# Swapping side chains on a nanobody against a nuclear transport factor 2 family protein

Our target was a nuclear transport factor 2 family protein from Rhodobacterales: MNAPTDLINAVETYLDGIHECSVDKLNTVFHPASSLFDSDNGTVFVEPIESFLQDVSTRVSPASVGQAREAEILMIDYLSPINATVKIRIRAHKNVFVDHLAFVKGEAGWQIVAKIWHLERLVDDVADLSAA

Our starting nanobody, numbered sequentially along its chain, was: QVQLAESGGGLVQPGGSLRLSCSASGGRFYLIEFGWYRQAPGKQRELVASISMGSSRATNYADSVKGRFTISRDNVEKRVYLEMNNLKPEDTAVYYCNADIWGRNYWGQGTQVTVSS

Computed backbone of the complex, before any changes:
Amino acid sequence: MNAPTDLINAVETYLDGIHECSVDKLNTVFHPASSLFDSDNGTVFVEPIESFLQDVSTRVSPASVGQAREAEILMIDYLSPINATVKIRIRAHKNVFVDHLAFVKGEAGWQIVAKIWHLERLVDDVADLSAA
Amino acid sequence: QVQLAESGGGLVQPGGSLRLSCSASGGRFYLIEFGWYRQAPGKQRELVASISMGSSRATNYADSVKGRFTISRDNVEKRVYLEMNNLKPEDTAVYYCNADIWGRNYWGQGTQVTVSS
């Protein structure tokens, strides 16, 4: 089964948005009501998308320091033709993240309504990202 | 936009212990990588330890401190710690808390650690 190209385009826009620290690209693919979630020692940490985008706007992007985009789609799991979960891995500087991106399709296209994320590992030196 | 304040420095005998603390305000603490650096007189500032953002607790240590120093973070209280054990005269330096926000670095004003008999 092939993933629809417009879902793949939404994922690619997300990956470019992270790599470039592009608020414009991330605004395109995140639903305005979306949030990012993680947990630590029983406390759930919630970052609303507006707050996340503000943080992104202050970053030095991996692209601006000449880092190549190192990312892969690990899984696409459709609940129906209009909602899916996509698992990705992406490097940003020395951090390797894995994300579950919950997508729904609306009039604006496929948008992320929730991101659950985890820092999988740090890259030691110039170690190959694919070794993760 | 991130403000860092170190505490816990002082004078200690060789073999002793100290615990440095860094409070952080502003920014998104959970999304910040923290580190401790030190600078001895006449030397360049060097990384001592770092700890990843979030809950993963991925750490990195300078070879000279491995096994003696431990970095940790408290995401609720917004504090970063450096537990320093078996201190040696060569550990004498000003210690700085660092916040690395995706390539943008912020620094505290430093706290003096002096290891002398």

Every structure here was predicted, and every statement about binding was inferred from those predictions, with nothing measured.

## A58I

Let's begin in the binder's CDR2, where A58 rested against target L122 and was swapped for isoleucine. This candidate was expected to be a stronger binder, and it became the parent, the design on which further swaps were made. I58 reached target L119 and R121 as well as L122, so the larger side chain probably covered nonpolar surface that alanine left exposed.

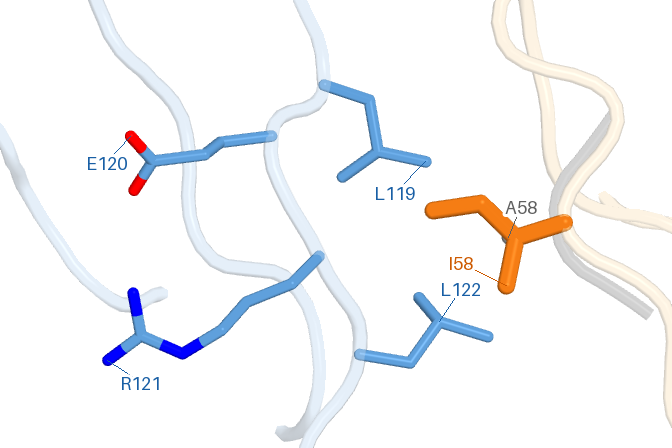
A58I beside target L119, R121 and L122, with the old side chain gray, the new one orange and target residues blue. The close-ups each come from a single predicted structure, whose polar contacts are dashed; the text follows the consensus of the predictions, so the two can differ.

## R57F

Next door, binder R57 formed a salt bridge with target D40. With phenylalanine there, the prediction was a weaker binder, so the parent stayed. The ring only grazed D40, and binder M53 and W102 lost contact with target W117 and A92, respectively. A hydrophobic ring was presumably a poor partner for a carboxylate.

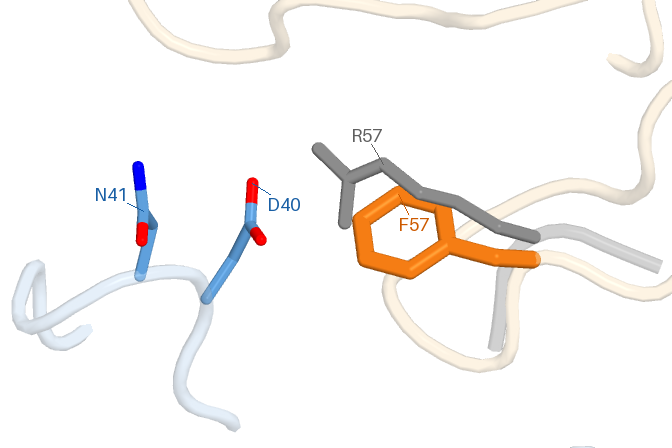
R57F beside target D40 and N41.

## M53L + R104H

Now take two swaps together. In CDR2, M53 lay against target F97 and W117, while in CDR3, R104 hydrogen-bonded to the backbone of target T58. The pair was expected to give a stronger binder, and both were carried forward.

L53 kept both aromatic partners and added target L119, H104 kept the backbone bond and added target V60, and binder S56 gained a hydrogen bond to target H118. Fuller packing may explain the gain, but we can't credit either swap alone.

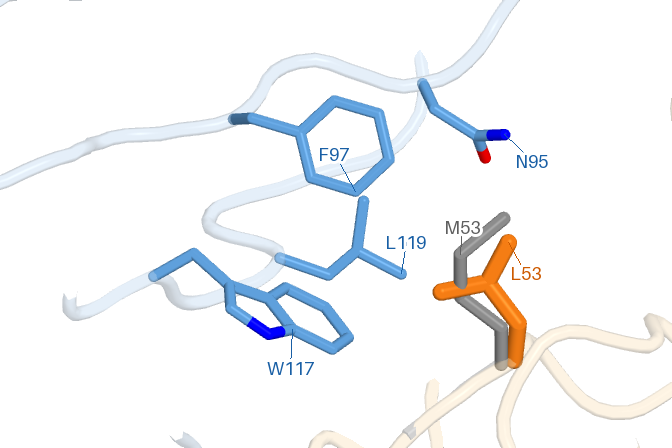
M53L among target F97, W117 and L119.

## R57S + I58V

These CDR2 swaps replaced the arginine paired with target D40 and the isoleucine spanning target L119, R121 and L122. A far weaker binder was expected, and neither was kept. S57 found no steady partner, V58 reached only L122, and binder S56 lost its bond to target H118. Both side chains were probably too short.

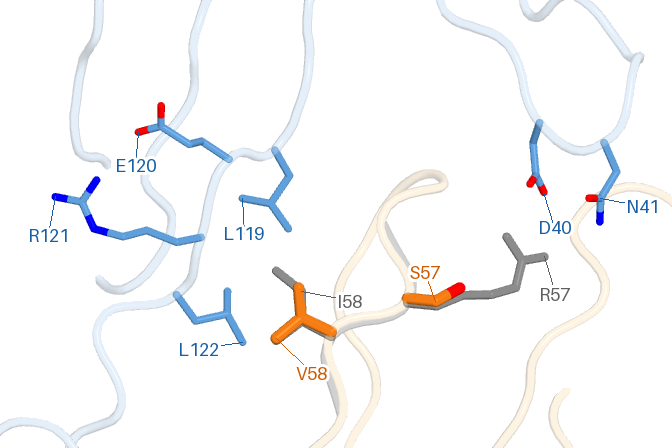
R57S and I58V near target D40, L119, R121 and L122.

## W102F

Over in CDR3, W102 leaned on target R59 and F97, and its backbone hydrogen-bonded to that of target V60. With phenylalanine, the candidate was expected to bind about as well as the parent, which stayed. F102 made the same contacts, suggesting that the smaller ring was enough.

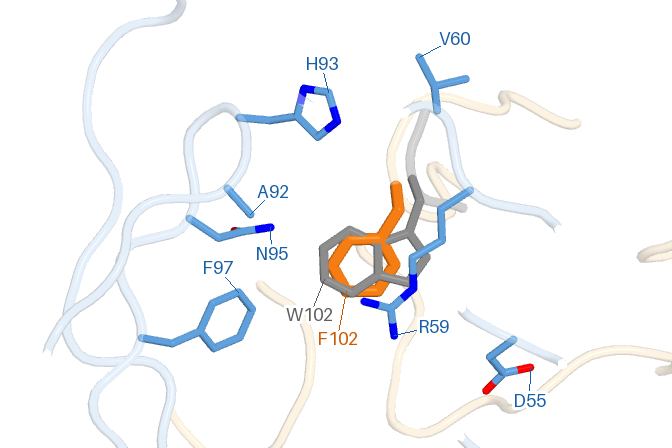
W102F among target R59, V60 and F97.

## R28K

What about CDR1? There, R28 formed salt bridges with target E47 and D55 and hydrogen-bonded to the side chain and backbone of target S51. Lysine left predicted binding about level and wasn't adopted. It still touched both acids and bonded to S51, although the salt bridges and backbone bond were gone. Apparently, arginine's exact network was dispensable.

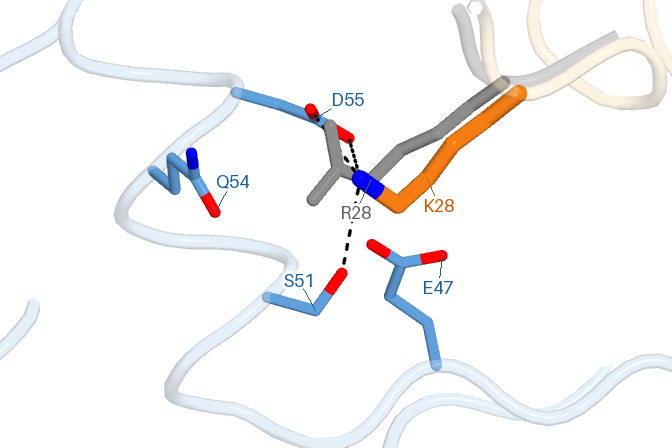
R28K facing target E47, S51 and D55.

## Y30E

In the same loop, Y30 hydrogen-bonded to target D38 and nestled against D38, F45 and W117. Glutamate was expected to make a weaker binder, so tyrosine remained. E30 touched only F45, and binder R28 and S56 also lost hydrogen bonds. The likely cost was giving up aromatic packing and a hydrogen-bond donor while bringing negative charge near D38.

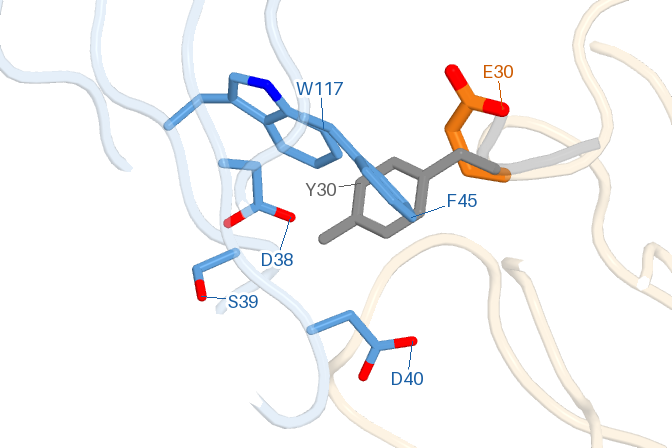
Y30E beside target D38, F45 and W117.

## G54A

Back in CDR2, G54 only brushed target W117. The alanine candidate was expected to be neither stronger nor weaker as a binder, and the parent stood. The new methyl group settled against W117, while binder S56 lost its bond to target H118, so the changes may have offset each other.

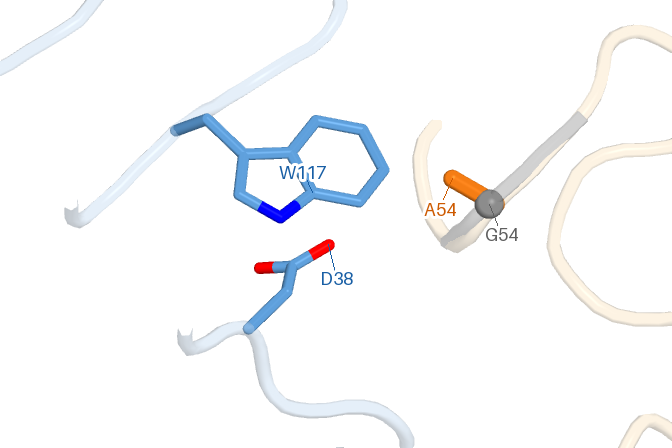
G54A near target D38 and W117.

## Y30G + G54L

Here binder Y30, the partner of target D38, F45 and W117, became glycine, while binder G54, at the edge of W117, became leucine. This candidate was expected to be a much weaker binder and was dropped.

L54 did meet W117, but G30 held nothing steadily, binder L53 lost W117, and binder R28 lost its bonds to target S51. Removing tyrosine probably hurt again, though crowding by leucine may have contributed.

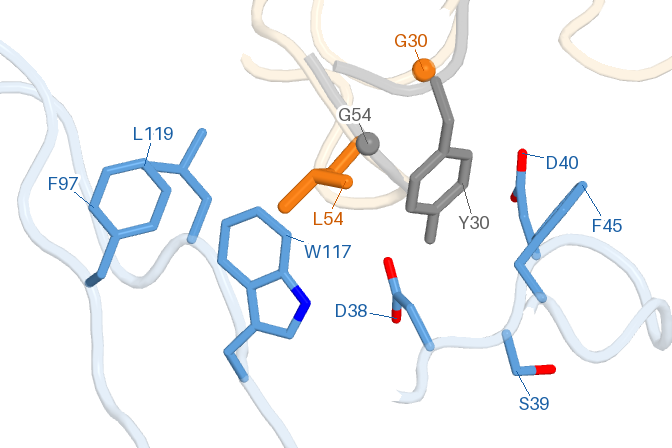
Y30G and G54L around target D38, F45 and W117.

## S52D + S55N + R57L

All three swaps fell in CDR2. S52 touched target L122; S55 hydrogen-bonded to target D38 and the S39 backbone while touching D40; and R57 paired with D40. The expectation was a far weaker binder, leaving the parent in place.

The candidate couldn't be placed reliably on the target, so we have no contacts to explain this. Adding an acid and removing a base near an acidic patch was one plausible cause.

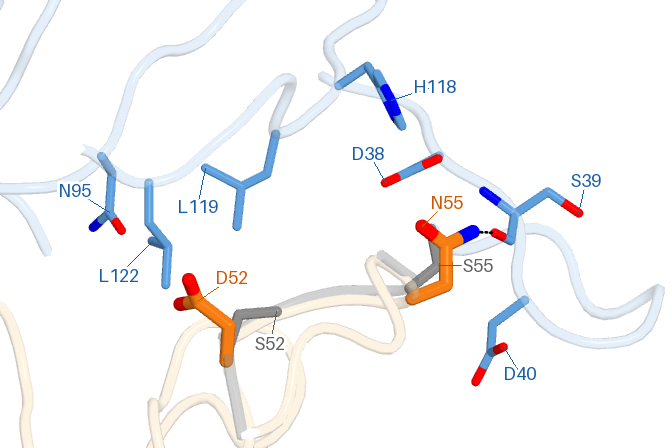
S52D and S55N with target D38, S39, D40 and L122.

## L31Y

In CDR1, L31 sat against target W117. Swapping it for tyrosine was expected to give a comparable binder, and leucine stayed. Y31 kept W117 and hydrogen-bonded to target E47, but binder R28 lost its bond to the target S51 backbone, and binder S56 its bond to target H118. Those losses perhaps cancelled the gain.

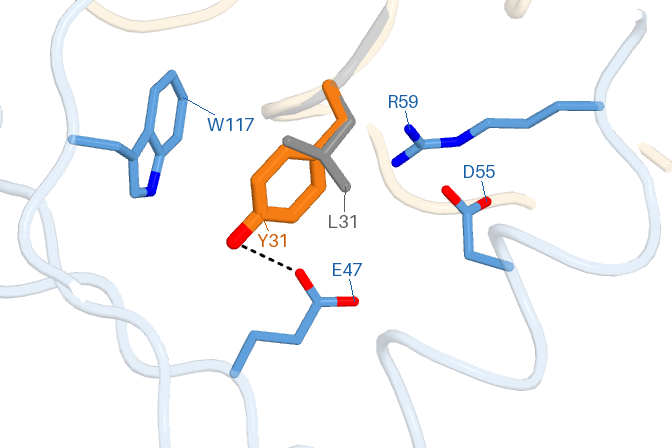
L31Y near target E47 and W117.

## R28Y + Y30K + S55R

This candidate spanned CDR1 and CDR2. In the parent, R28 engaged target E47, S51 and D55; Y30 met target D38, F45 and W117; and S55 lay along target D38 to D40. It was expected to be a far weaker binder and went no further.

Notice that K30 and R55 both formed salt bridges with D38. However, K30 lacked the W117 contact, Y28 touched only E47, and binder S56 and H104 lost hydrogen bonds. The new charge pairs apparently couldn't repay the combined losses.

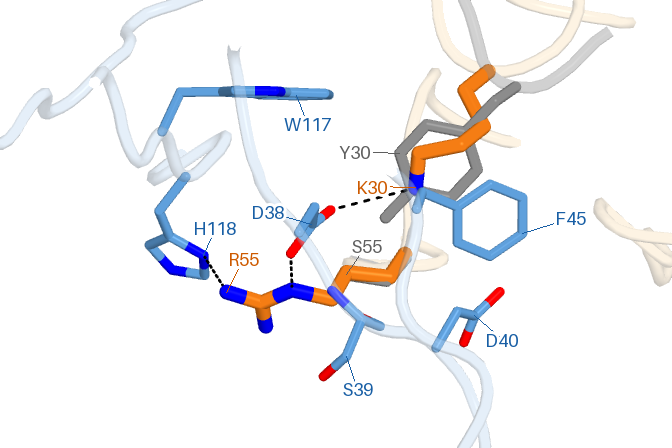
Y30K and S55R around target D38, D40, F45 and H118.

## L31G + S55L

Binder L31 touched target W117, and binder S55 hydrogen-bonded to target D38 and S39. With glycine and leucine in their places, a much weaker binder was predicted, and both swaps were discarded.

G31 had no lasting contact, and L55 lay against target D38, S39 and D40 without hydrogen bonds. Binder R28 also lost its bonds to target S51 and sat near the like-charged target R59. Covering polar groups with a greasy side chain probably hurt, though that swap wasn't tested alone.

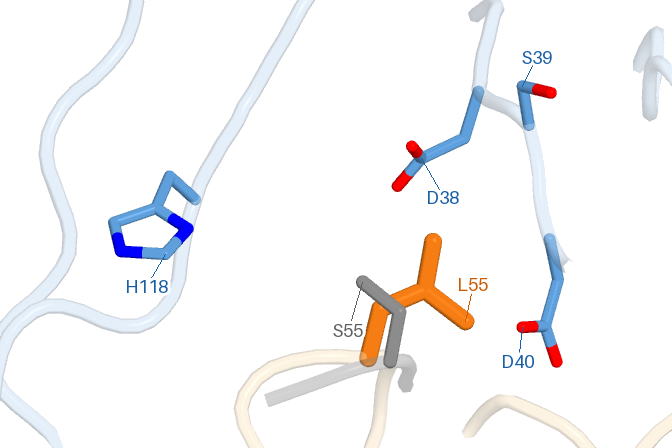
S55L against target D38, S39 and D40.

## I58L + W102F

Binder I58 covered target L119, R121 and L122, while binder W102 met target R59, F97 and V60. Expected binding hardly moved with these swaps, so the parent remained. Both new residues kept those partners, although binder R28 lost some contact with target S51 and D55. Leucine seemed to have the reach that valine had lacked.

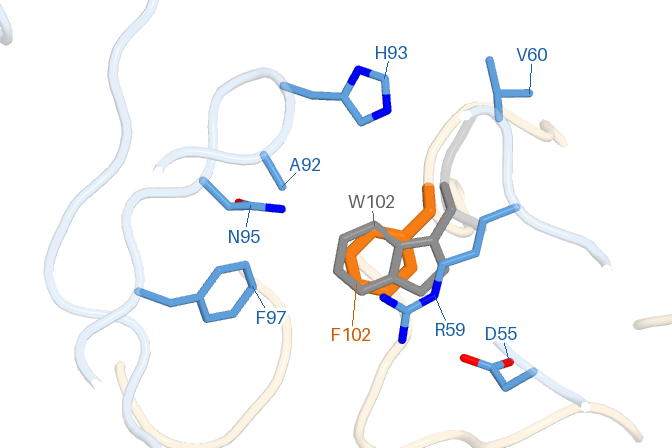
W102F beside target R59, V60 and F97.

## I101N + W102F + H104V

Within CDR3, I101 had no steady target contact, W102 met target R59, F97 and V60, and H104 touched V60 and bonded to the target T58 backbone. This candidate was expected to be a stronger binder and became the parent.

N101 hydrogen-bonded to target D55, F102 preserved tryptophan's contacts, and V104 traded histidine's partners for R59. Since W102F alone had changed little, the gain probably involved the new polar bond, the valine's packing, or both.

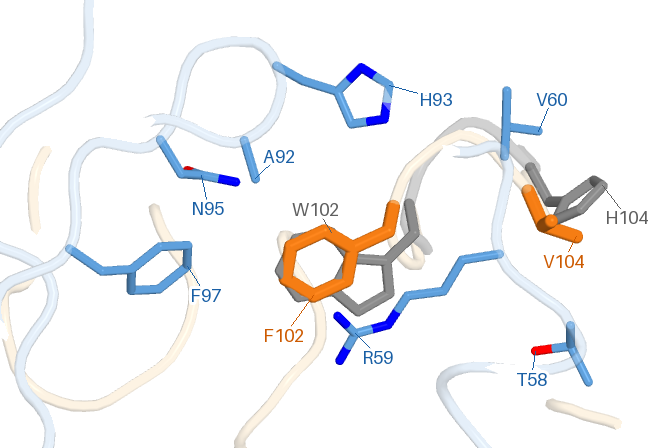
W102F and H104V near target T58, R59, V60 and F97.

## R28Y + G54N + S56K

In this parent, R28 engaged target E47, S51, Q54 and D55; G54 skimmed target W117; and S56 bonded to target H118 and the L119 backbone. Together, the swaps were expected to produce a weaker binder, and none was retained.

N54 bonded to target D38 and met W117, but Y28 touched only E47 and K56 only L119. Binder S55 also lost its D38 bond, and binder I58 lost L119. The new contacts likely failed to replace the disrupted network.

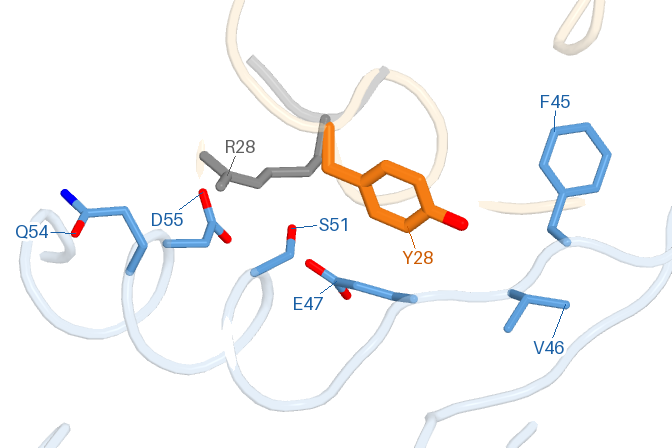
R28Y facing target E47, S51, Q54 and D55.

## A58I + M53L + I101N + W102F + R104V

The best design carried these five changes from the start, with position 104 passing through histidine on its way to valine. It had a confidently modelled interface and was expected to be a far stronger binder than the starting nanobody.

Its sequence was: QVQLAESGGGLVQPGGSLRLSCSASGGRFYLIEFGWYRQAPGKQRELVASISLGSSRITNYADSVKGRFTISRDNVEKRVYLEMNNLKPEDTAVYYCNADNFGVNYWGQGTQVTVSS

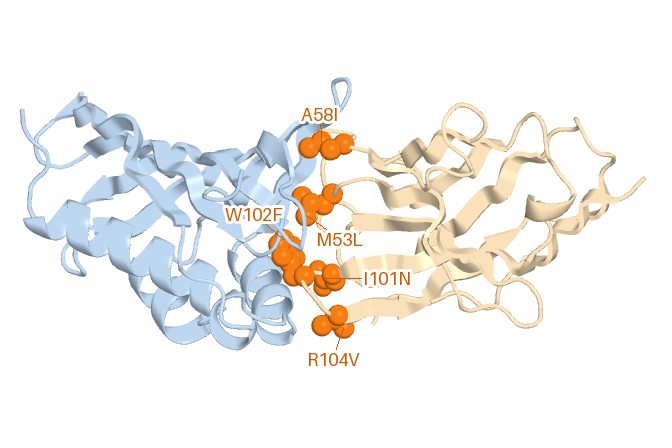
The final complex, with the target pale blue, the binder pale orange and side chains differing from the start as orange spheres.

So what did this target want? Along the target strands bearing F97, W117, L119 and L122, the predictions favored hydrophobic binder residues with enough reach: leucine at 53, isoleucine or leucine at 58, and phenylalanine or tryptophan at 102. Around the target's acidic D38 and D40, they favored the binder's Y30 for its ring and hydroxyl, a small hydrogen-bonding S55, and a positive R57.

Elsewhere on the binder, position 28 accepted arginine or lysine, 31 leucine or tyrosine, and 54 glycine or alanine. Polar S56 and N101 and nonpolar V104 also featured in the favored interface, although their support, like that for L53 and S55, came only from combined swaps. Binder E33 and N75, partners of target K94 and D40, were never varied.

The predictions argued against replacing Y30 or R57, and against combinations that enlarged S55 or put tyrosine at 28. Above all, they favored adding contacts while leaving the network around target D38 and D40 intact.